Substitutions in a minibinder against a sigma-70 region 2 protein

The target was an RNA polymerase sigma-70 region 2 domain-containing protein from Synechococcales.

Target sequence: MNAQQRAFACRHLGLAHQQAQRFAHRWAMPVEELIGPAYEGLCKGAIGFDASRGHRPSSYLVAKVKGELLHHLRDTGFALRISHSLRELWIRSRKPRALGLSDAEIAAQLRVPLPTWLECRRACGQRPAPLPEA

Starting binder: DEDLDDLLNFIDKSPKVPQQDFLMFFPDFAEDKENREKYAKKFGKILKSKGVSKEQIKEGKKDLEDFLKSQENLSDKEKEEIYNILERHFLN

The two are predicted to dock like this:
């Protein structure tokens, strides 16, 4: 990537951040995981952009950023068995889990049946949680 | 639904349609009640264009039923309606 392409990408960093935040919200993911892929898409767009085709830079770059974010979601392979509902429930459970509430108390606070919470814990709890290092 | 159109374009450009693509598709598809038939039809066309056979789709039928049972934000009536829409366009 040459200096002109780098400057072009830098002028549009806001597009990459905006899309990373939209994807983080939509897919219940940390935005920190998505910033790298979003920047990669922006850089690919800056290299491939052809002003002679009459496309606006923002529209072209956003499409490249979205494409790279979608590749990332597919390639990281979040578990095929974990539904969107269970992933959202796991994220909502973060505070009560940190406070040490029982499974029954967590289910009650989240307003779900206990079996549903237990399914969520089994499906999502096998991932390493961010824990204080020993 | 702009996000769903973007996703379907992405899937259509890919040589294969792994199961992950359905999981990415489903939340927006289910939320857009007025357009469920349209988007199921679009995804079904993509599956046929990629050579996903009806036999492969039928083998996934139990997995779809189990997946829908796990959707707690949907009523039993909605789950049945969605299953029928997907069966209609994916298996036909």
């Amino acid at each position: 990537m040459n200096a002109q392409q780098r400057a072009f990408a830098c002028r549009h960093l806001g597009l990459a951040h905006q899309q990373a935040q939209r994807f983080a919200h939509r897919w219940a993911m940390p935005v920190e995981e998505l910033i790298g892929p979003a920047y990669e898409g922006l850089c690919k767009g800056a290299i491939g952009f052809d002003a002679s085709r009459g496309h606006r830079p923002s529209s072209y770059l956003v499409a490249k950023v979205k494409g790279e974010l979608l590749h990332h979601l597919r390639d990281t392979g979040f578990a095929l068995r974990i539904s969107h509902s269970l992933r959202e429930l796991w994220i909502r459970s973060r505070k009560p889990r940190a406070l040490g509430l029982s499974d029954a108390e967590i289910a009650a606070q989240l307003r779900v049946p206990l079996p549903t919470w237990l399914e969520c814990r089994r499906a999502c709890g096998q991932r390493p949680a961010p824990l204080p290092e020993a | 639904d702009e996000d769903l159109d973007d996703l379907l374009n992405f899937i259509d450009k890919s040589p294969k349609v792994p199961q992950q693509d359905f999981l990415m598709f489903f939340p927006d598809f289910a939320e857009d009640k007025e357009n469920r038939e349209k988007y199921a039809k679009k995804f079904g066309k993509i599956l046929k264009s990629k050579g996903v056979s009806k036999e492969q789709i039928k083998e996934g039928k139990k997995d779809l039923e189990d997946f829908l049972k796990s959707q707690e934000n949907l009523s039993d009536k909605e789950k049945e309606e969605i299953y029928n829409i997907l069966e209609r366009h994916f298996l036909n």

All structures and binding outcomes here were predicted by computation, not measured.

Mutant 1. I'd call D1S+P27K+D28Y a big winner for predicted binding. P27 had rested on target H84, whereas K27, in a shifted pose, lay against target R26 and W27 and hydrogen-bonded to the R26 backbone. Y28 packed against the same pair, and binder E31 took over D28's salt bridge to R26. Position 1 made no steady contact. Covering R26 and W27 probably helped, though no substitution was isolated. All three were carried forward.

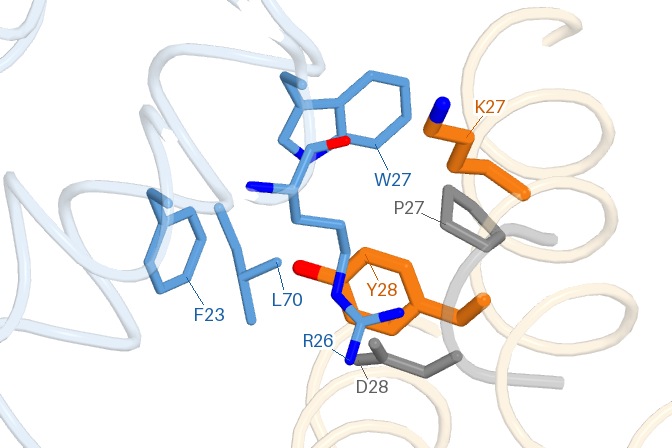
D28Y and P27K near target F23, R26, W27 and L70, with old side chains gray, new ones orange and target residues blue. The close-ups each come from a single predicted structure, whose polar contacts are dashed; some don't hold up in repeat predictions, and the text doesn't count them.

Mutant 2. In the F10Q+Q19L+Q20M variant, the predicted interaction was greatly weakened relative to mutant 1. F10 had packed against target L70, H71 and R74, Q20 had met target R74, G77 and L80, and Q19 had grazed L80. No reliable pose emerged, so the lost aromatic ring is only a suspect.

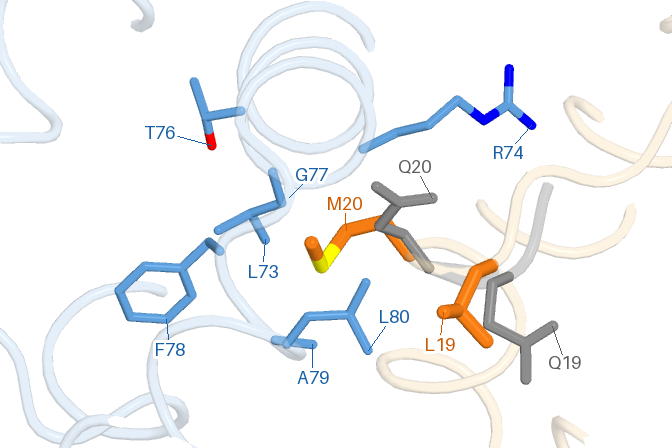
Q20M and Q19L, laid onto the earlier pose, near target R74, G77 and L80.

Mutant 3. The binder bearing D63L was predicted to stick to the target better than the best design so far. The pose shifted, but neither side chain at this helix 4 position touched the target steadily, so the contacts do not explain the gain. D63L was kept, making this the design to beat.

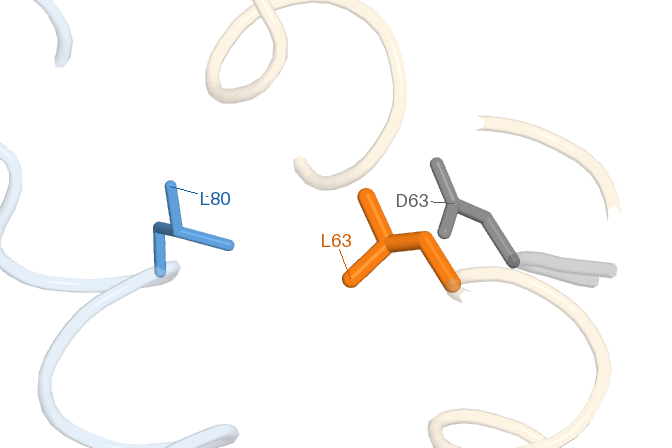
D63L, shown with target L80.

Mutant 4. The D3T+E31M+E87Q substitutions sharply reduced predicted affinity. D3 had formed salt bridges with target R22 and R26, and E31 with R26. T3 instead lay against target W27 and M31 against target E119, while position 87 stayed out of contact. Binder K27 also left R26 and W27. Removing two acids from beside the target's arginines was the likely cost.

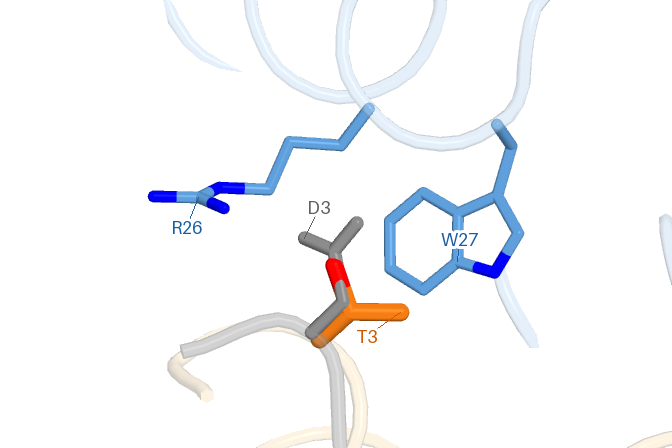
D3T beside target R26 and W27.

Mutant 5. I'd call D21A+M24I+E87D a heavy loser for modelled binding. In helix 2, D21 had paired with target R74, and M24 had nestled against target W27, L73 and R74; E87 had no steady partner. Alanine cannot form a salt bridge, and branched isoleucine lacks methionine's flexible reach. Either could have mattered, but the pose was too uncertain to interpret.

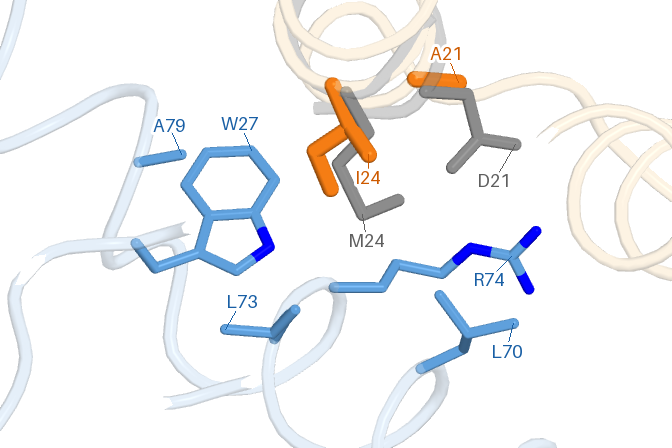
M24I and D21A, laid onto the earlier pose, near target W27, L73 and R74.

Mutant 6. In the Q20E+E31S+K61I variant, the computed interaction was much weakened. E20 kept glutamine's contacts with target R74, G77 and A79, adding target L80 and a hydrogen bond to the A79 backbone. S31, however, only brushed target R26, where E31 had made a salt bridge, and binder K27 and D32 lost hold of that arginine too. Position 61 had no steady contact. The losses around R26 may have outweighed any gain.

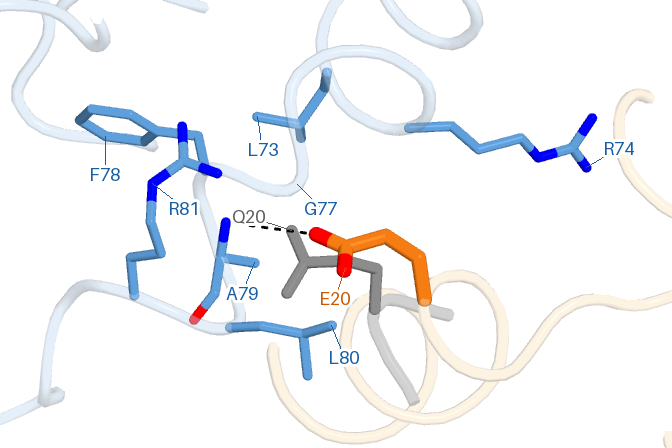
Q20E among target R74, G77, A79 and L80.

Mutant 7. The binder bearing L23I+Y28W+K69Q was expected to stick far worse than the best design so far. I23 packed against target A79 and L80, where leucine had only skimmed A79, and position 69 stayed off the interface. W28 retained tyrosine's partners, target R26 and W27, but binder K27 lost its packing and hydrogen bond with R26. The larger ring may have displaced its neighbour, though it was not tested alone.

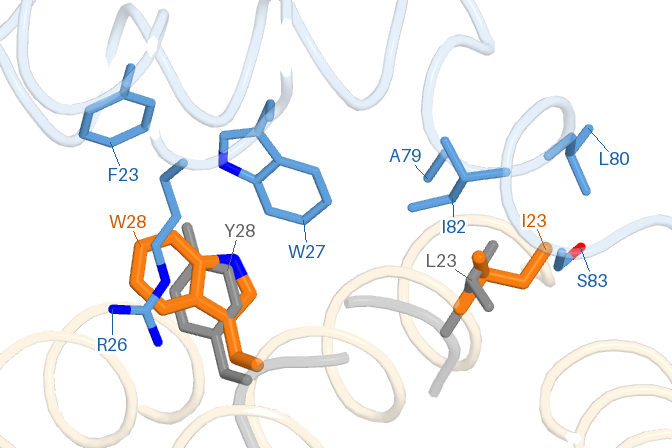
Y28W and L23I with target R26, W27, A79 and L80.

Mutant 8. The K27Y+E65R substitutions greatly reduced predicted affinity. Y27 still touched target W27 but lacked lysine's packing against target R26 and its hydrogen bond to that backbone. Binder D32 also parted from R26, and M24 from target R74. Position 65 made no steady contact, which points toward K27Y, although added positive charge might also suit this basic site poorly.

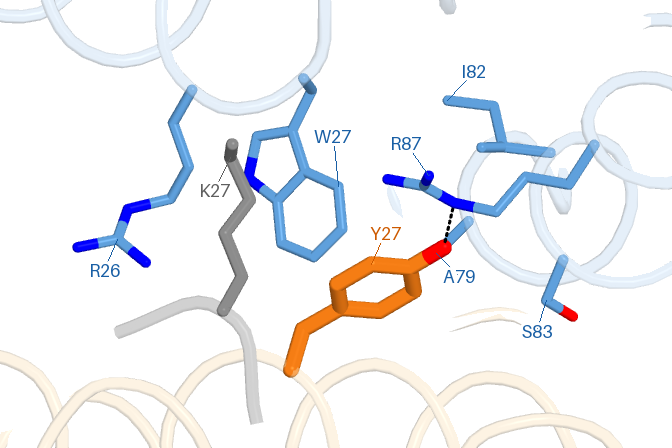
K27Y near target R26, W27 and I82.

Mutant 9. I'd call I11Y+E31D a loser by a wide margin for predicted binding. I11 had lightly touched target R74, and E31 had formed a salt bridge with target R26. Tyrosine adds bulk to helix 1, while aspartate keeps the charge but shortens its reach. Without a trustworthy pose, neither explanation could be checked.

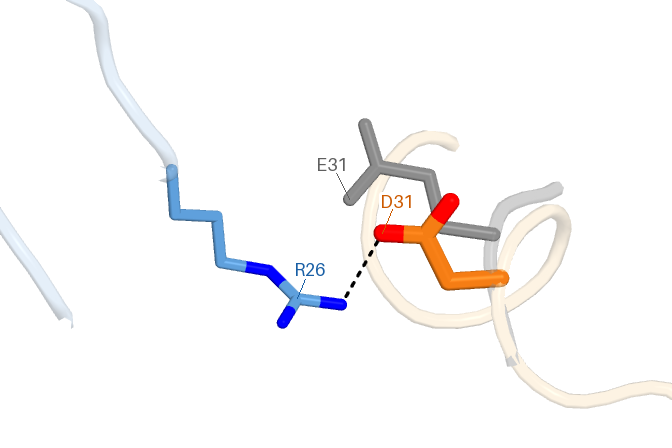
E31D beside target R26.

Mutant 10. In the E72D+D76N variant, the modelled interaction was essentially preserved. Neither loop position 72 nor position 76 in helix 5 held a steady target contact before or after, consistent with the lack of effect. Mutant 3 remained the best design so far.

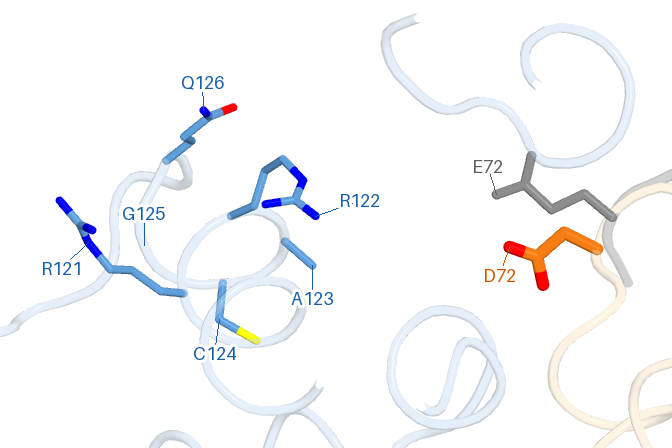
E72D with the target stretch from R121 to Q126.

Mutant 11. The binder bearing D32N+K61R+E72P was predicted to stick worse than the best design so far. Swapping the loop acid D32 for its neutral amide removed a salt bridge to target R26. P72 merely grazed target R122, and position 61 remained out of contact. The missing charge is a plausible cause, but other contacts moved too, including binder M24 leaving target R74.

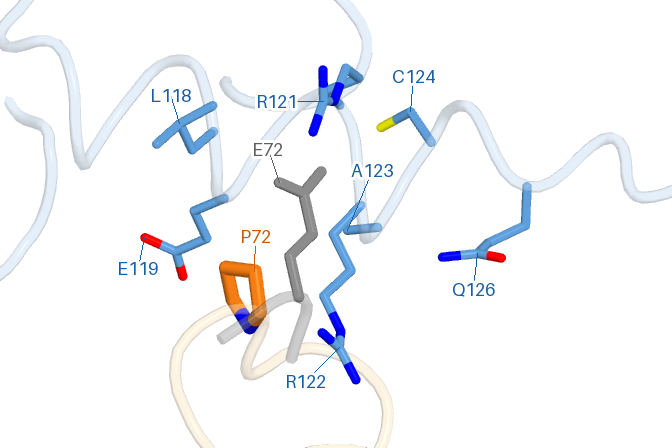
E72P near target E119, R121 and R122.

Mutant 12. The Y28H substitution strongly reduced computed affinity. Histidine still lay against target R26 and W27 and even hydrogen-bonded to R26, yet binder K27 lost its packing and backbone hydrogen bond there. A smaller, more polar ring apparently suited this patch less well. A new hydrogen bond need not repay what a neighbour loses.

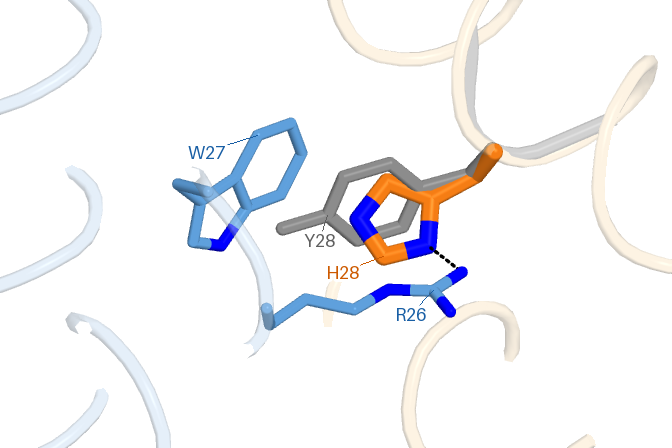
Y28H beside target R26 and W27.

Mutant 13. I'd call Q19I+Q20Y+K79M a severe loser for predicted binding. Of the three original residues, only Q20 had steady contacts, with target R74, G77 and A79. Tyrosine may have been too bulky for that spot, but no dependable pose was available to show it.

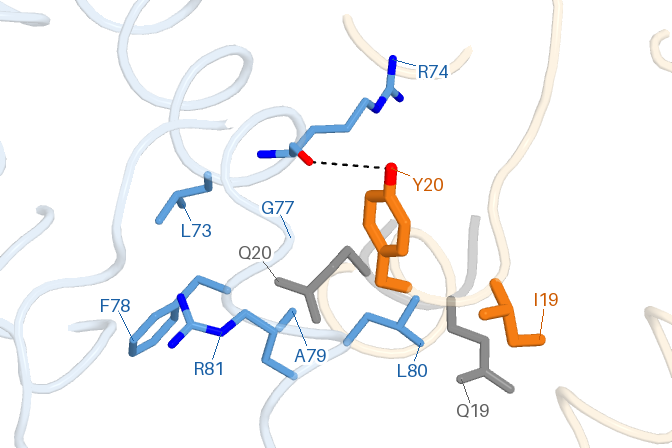
Q20Y and Q19I near target R74, G77, A79 and L80.

Mutant 14. In the F10I variant, the predicted interaction was greatly weakened. Isoleucine reached the same target residues as phenylalanine, L70, H71 and R74, but the binder shifted and its D32 lost the salt bridge to target R26. Being hydrophobic was evidently not enough at this helix 1 position. A broad, flat ring probably fits the surface better than a branched chain.

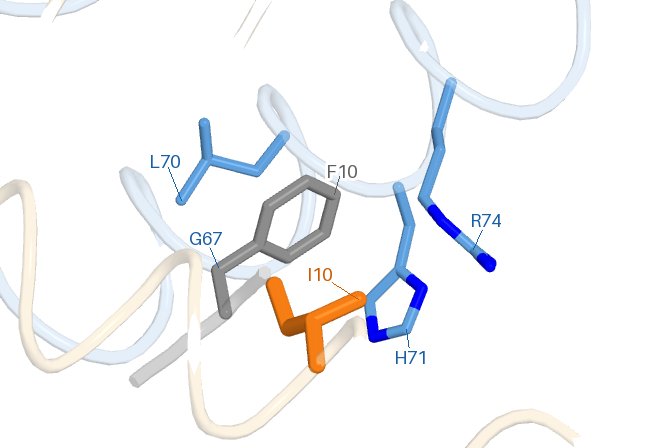
F10I facing target G67, L70, H71 and R74.

Mutant 15. The binder bearing E65D was expected to stick about as well as the best design so far. This helix 4 substitution shortened the side chain while keeping its charge, and neither acid engaged the target steadily. It was not carried forward.

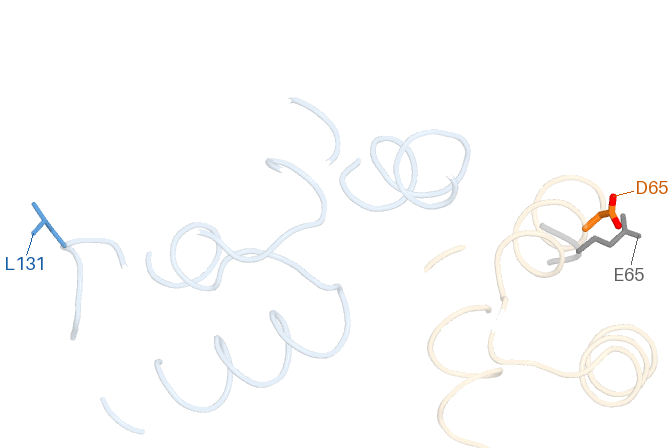
E65D, shown with target L131.

Mutant 16. The Y28L+E72T substitutions enhanced predicted affinity. Leucine packed against target R26 and W27 as tyrosine had, while T72 just brushed target S85, where E72 had lacked a steady partner. The gain came despite binder D3 losing its salt bridge to target R22 and K27 its packing against R26. Leucine may fit the tryptophan and the arginine's hydrocarbon stem well, but the two substitutions were not separated. Both were kept in the new best design so far.

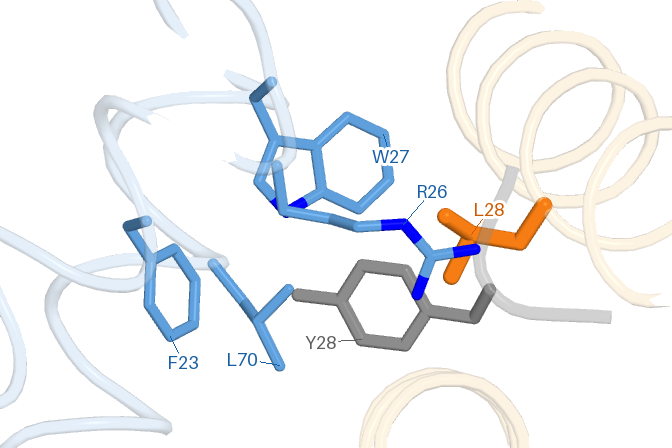
Y28L among target F23, R26, W27 and L70.

Mutant 17. I'd call F10A a major loser for modelled binding. Of phenylalanine's target partners, alanine kept L70 and lost H71 and R74. Binder P18 also slipped off R74, and new contacts to it from Q20 and D21 did not compensate. Together with F10I, this suggests that position 10 needs the ring's size and shape.

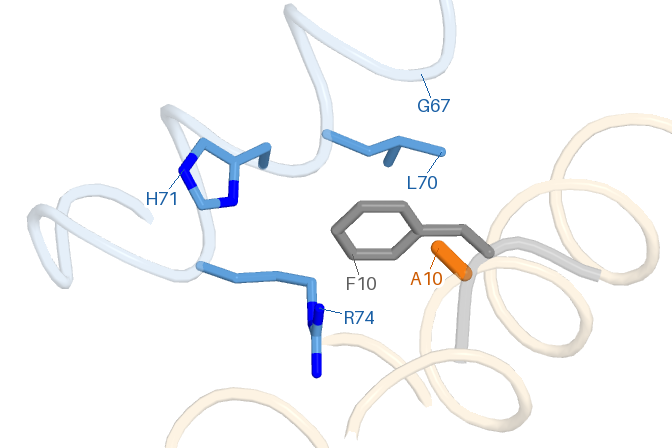
F10A facing target G67, L70, H71 and R74.

Mutant 18. In the D21Y+Q71S variant, the computed interaction was weakened. Y21 replaced the salt bridge to target R74 with a hydrogen bond and packing, while binder F10, S14 and P18 all lost contact with that arginine. Position 71 gained only a faint touch on target S85. A compact acid may hold R74 where the other binder residues can reach it.

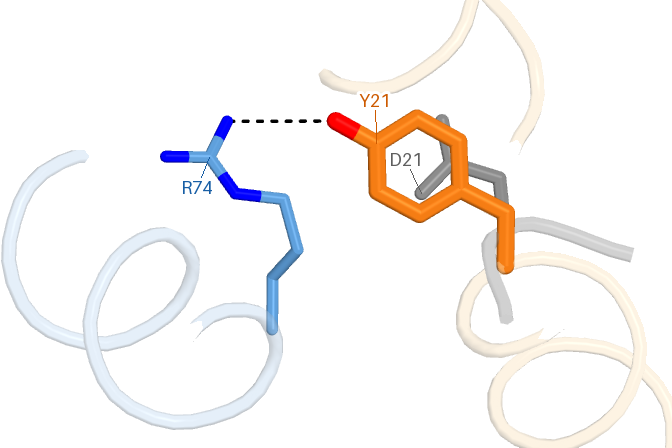
D21Y beside target R74.

Mutant 19. The binder bearing L28D was predicted to stick worse than the best design so far. Aspartate still touched target W27 and traded packing against target R26 for a salt bridge. However, binder E31 lost its own bridge to R26, and K27 lost its hydrogen bond to that backbone. Position 28 seems better used for nonpolar packing, with charge supplied by nearby residues.

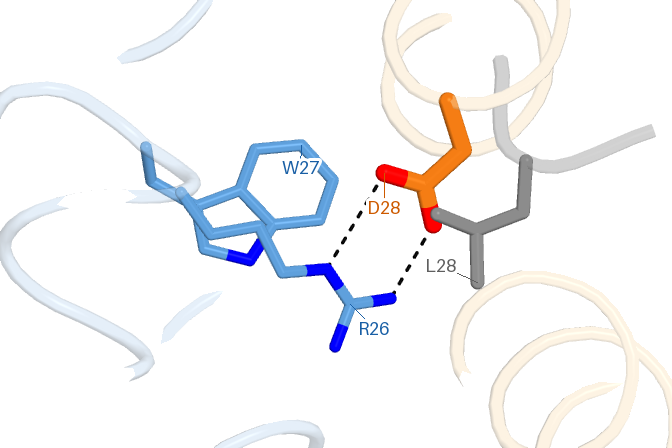
L28D beside target R26 and W27.

The best design overall was mutant 16, which differed from the start by D1S+P27K+D28L+D63L+E72T. It was predicted to bind far better than the starting binder, with a confidently modelled interface.

Final binder: SEDLDDLLNFIDKSPKVPQQDFLMFFKLFAEDKENREKYAKKFGKILKSKGVSKEQIKEGKKLLEDFLKSQTNLSDKEKEEIYNILERHFLN

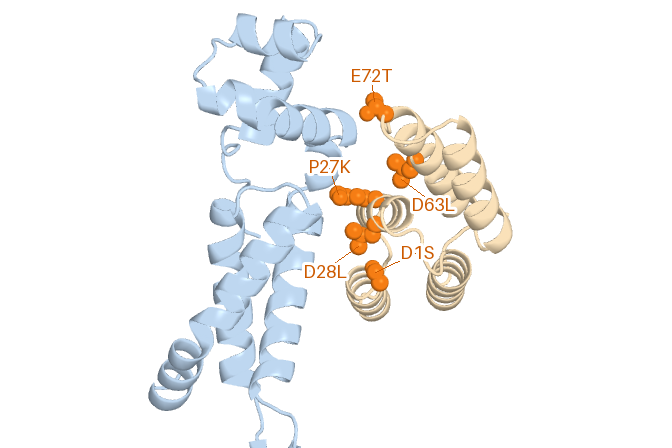
The final complex, with the target pale blue, the binder pale orange and side chains that differ from the start as orange spheres.

The predictions favor a binder that surrounds two target arginines, R26 and R74, with both acids and close packing. Around R74, they favor phenylalanine at binder position 10, which also covers target L70 and H71, and probably aspartate at 21. Binder S14, P18, Q20 and M24 complete that cluster, although none was tested alone. Around R26, they favor leucine at 28 against target W27, lysine at 27 bonding to the target backbone, and acids at 3, 31 and 32. The evidence for these charged positions came from combined substitutions.

The predictions argue against smaller side chains at 10, histidine or aspartate at 28, and removal of the acids around R26. They also discourage gaining one contact at the expense of its neighbours: every mutant seen to lose the hydrogen bond from binder K27 to the target R26 backbone fared worse.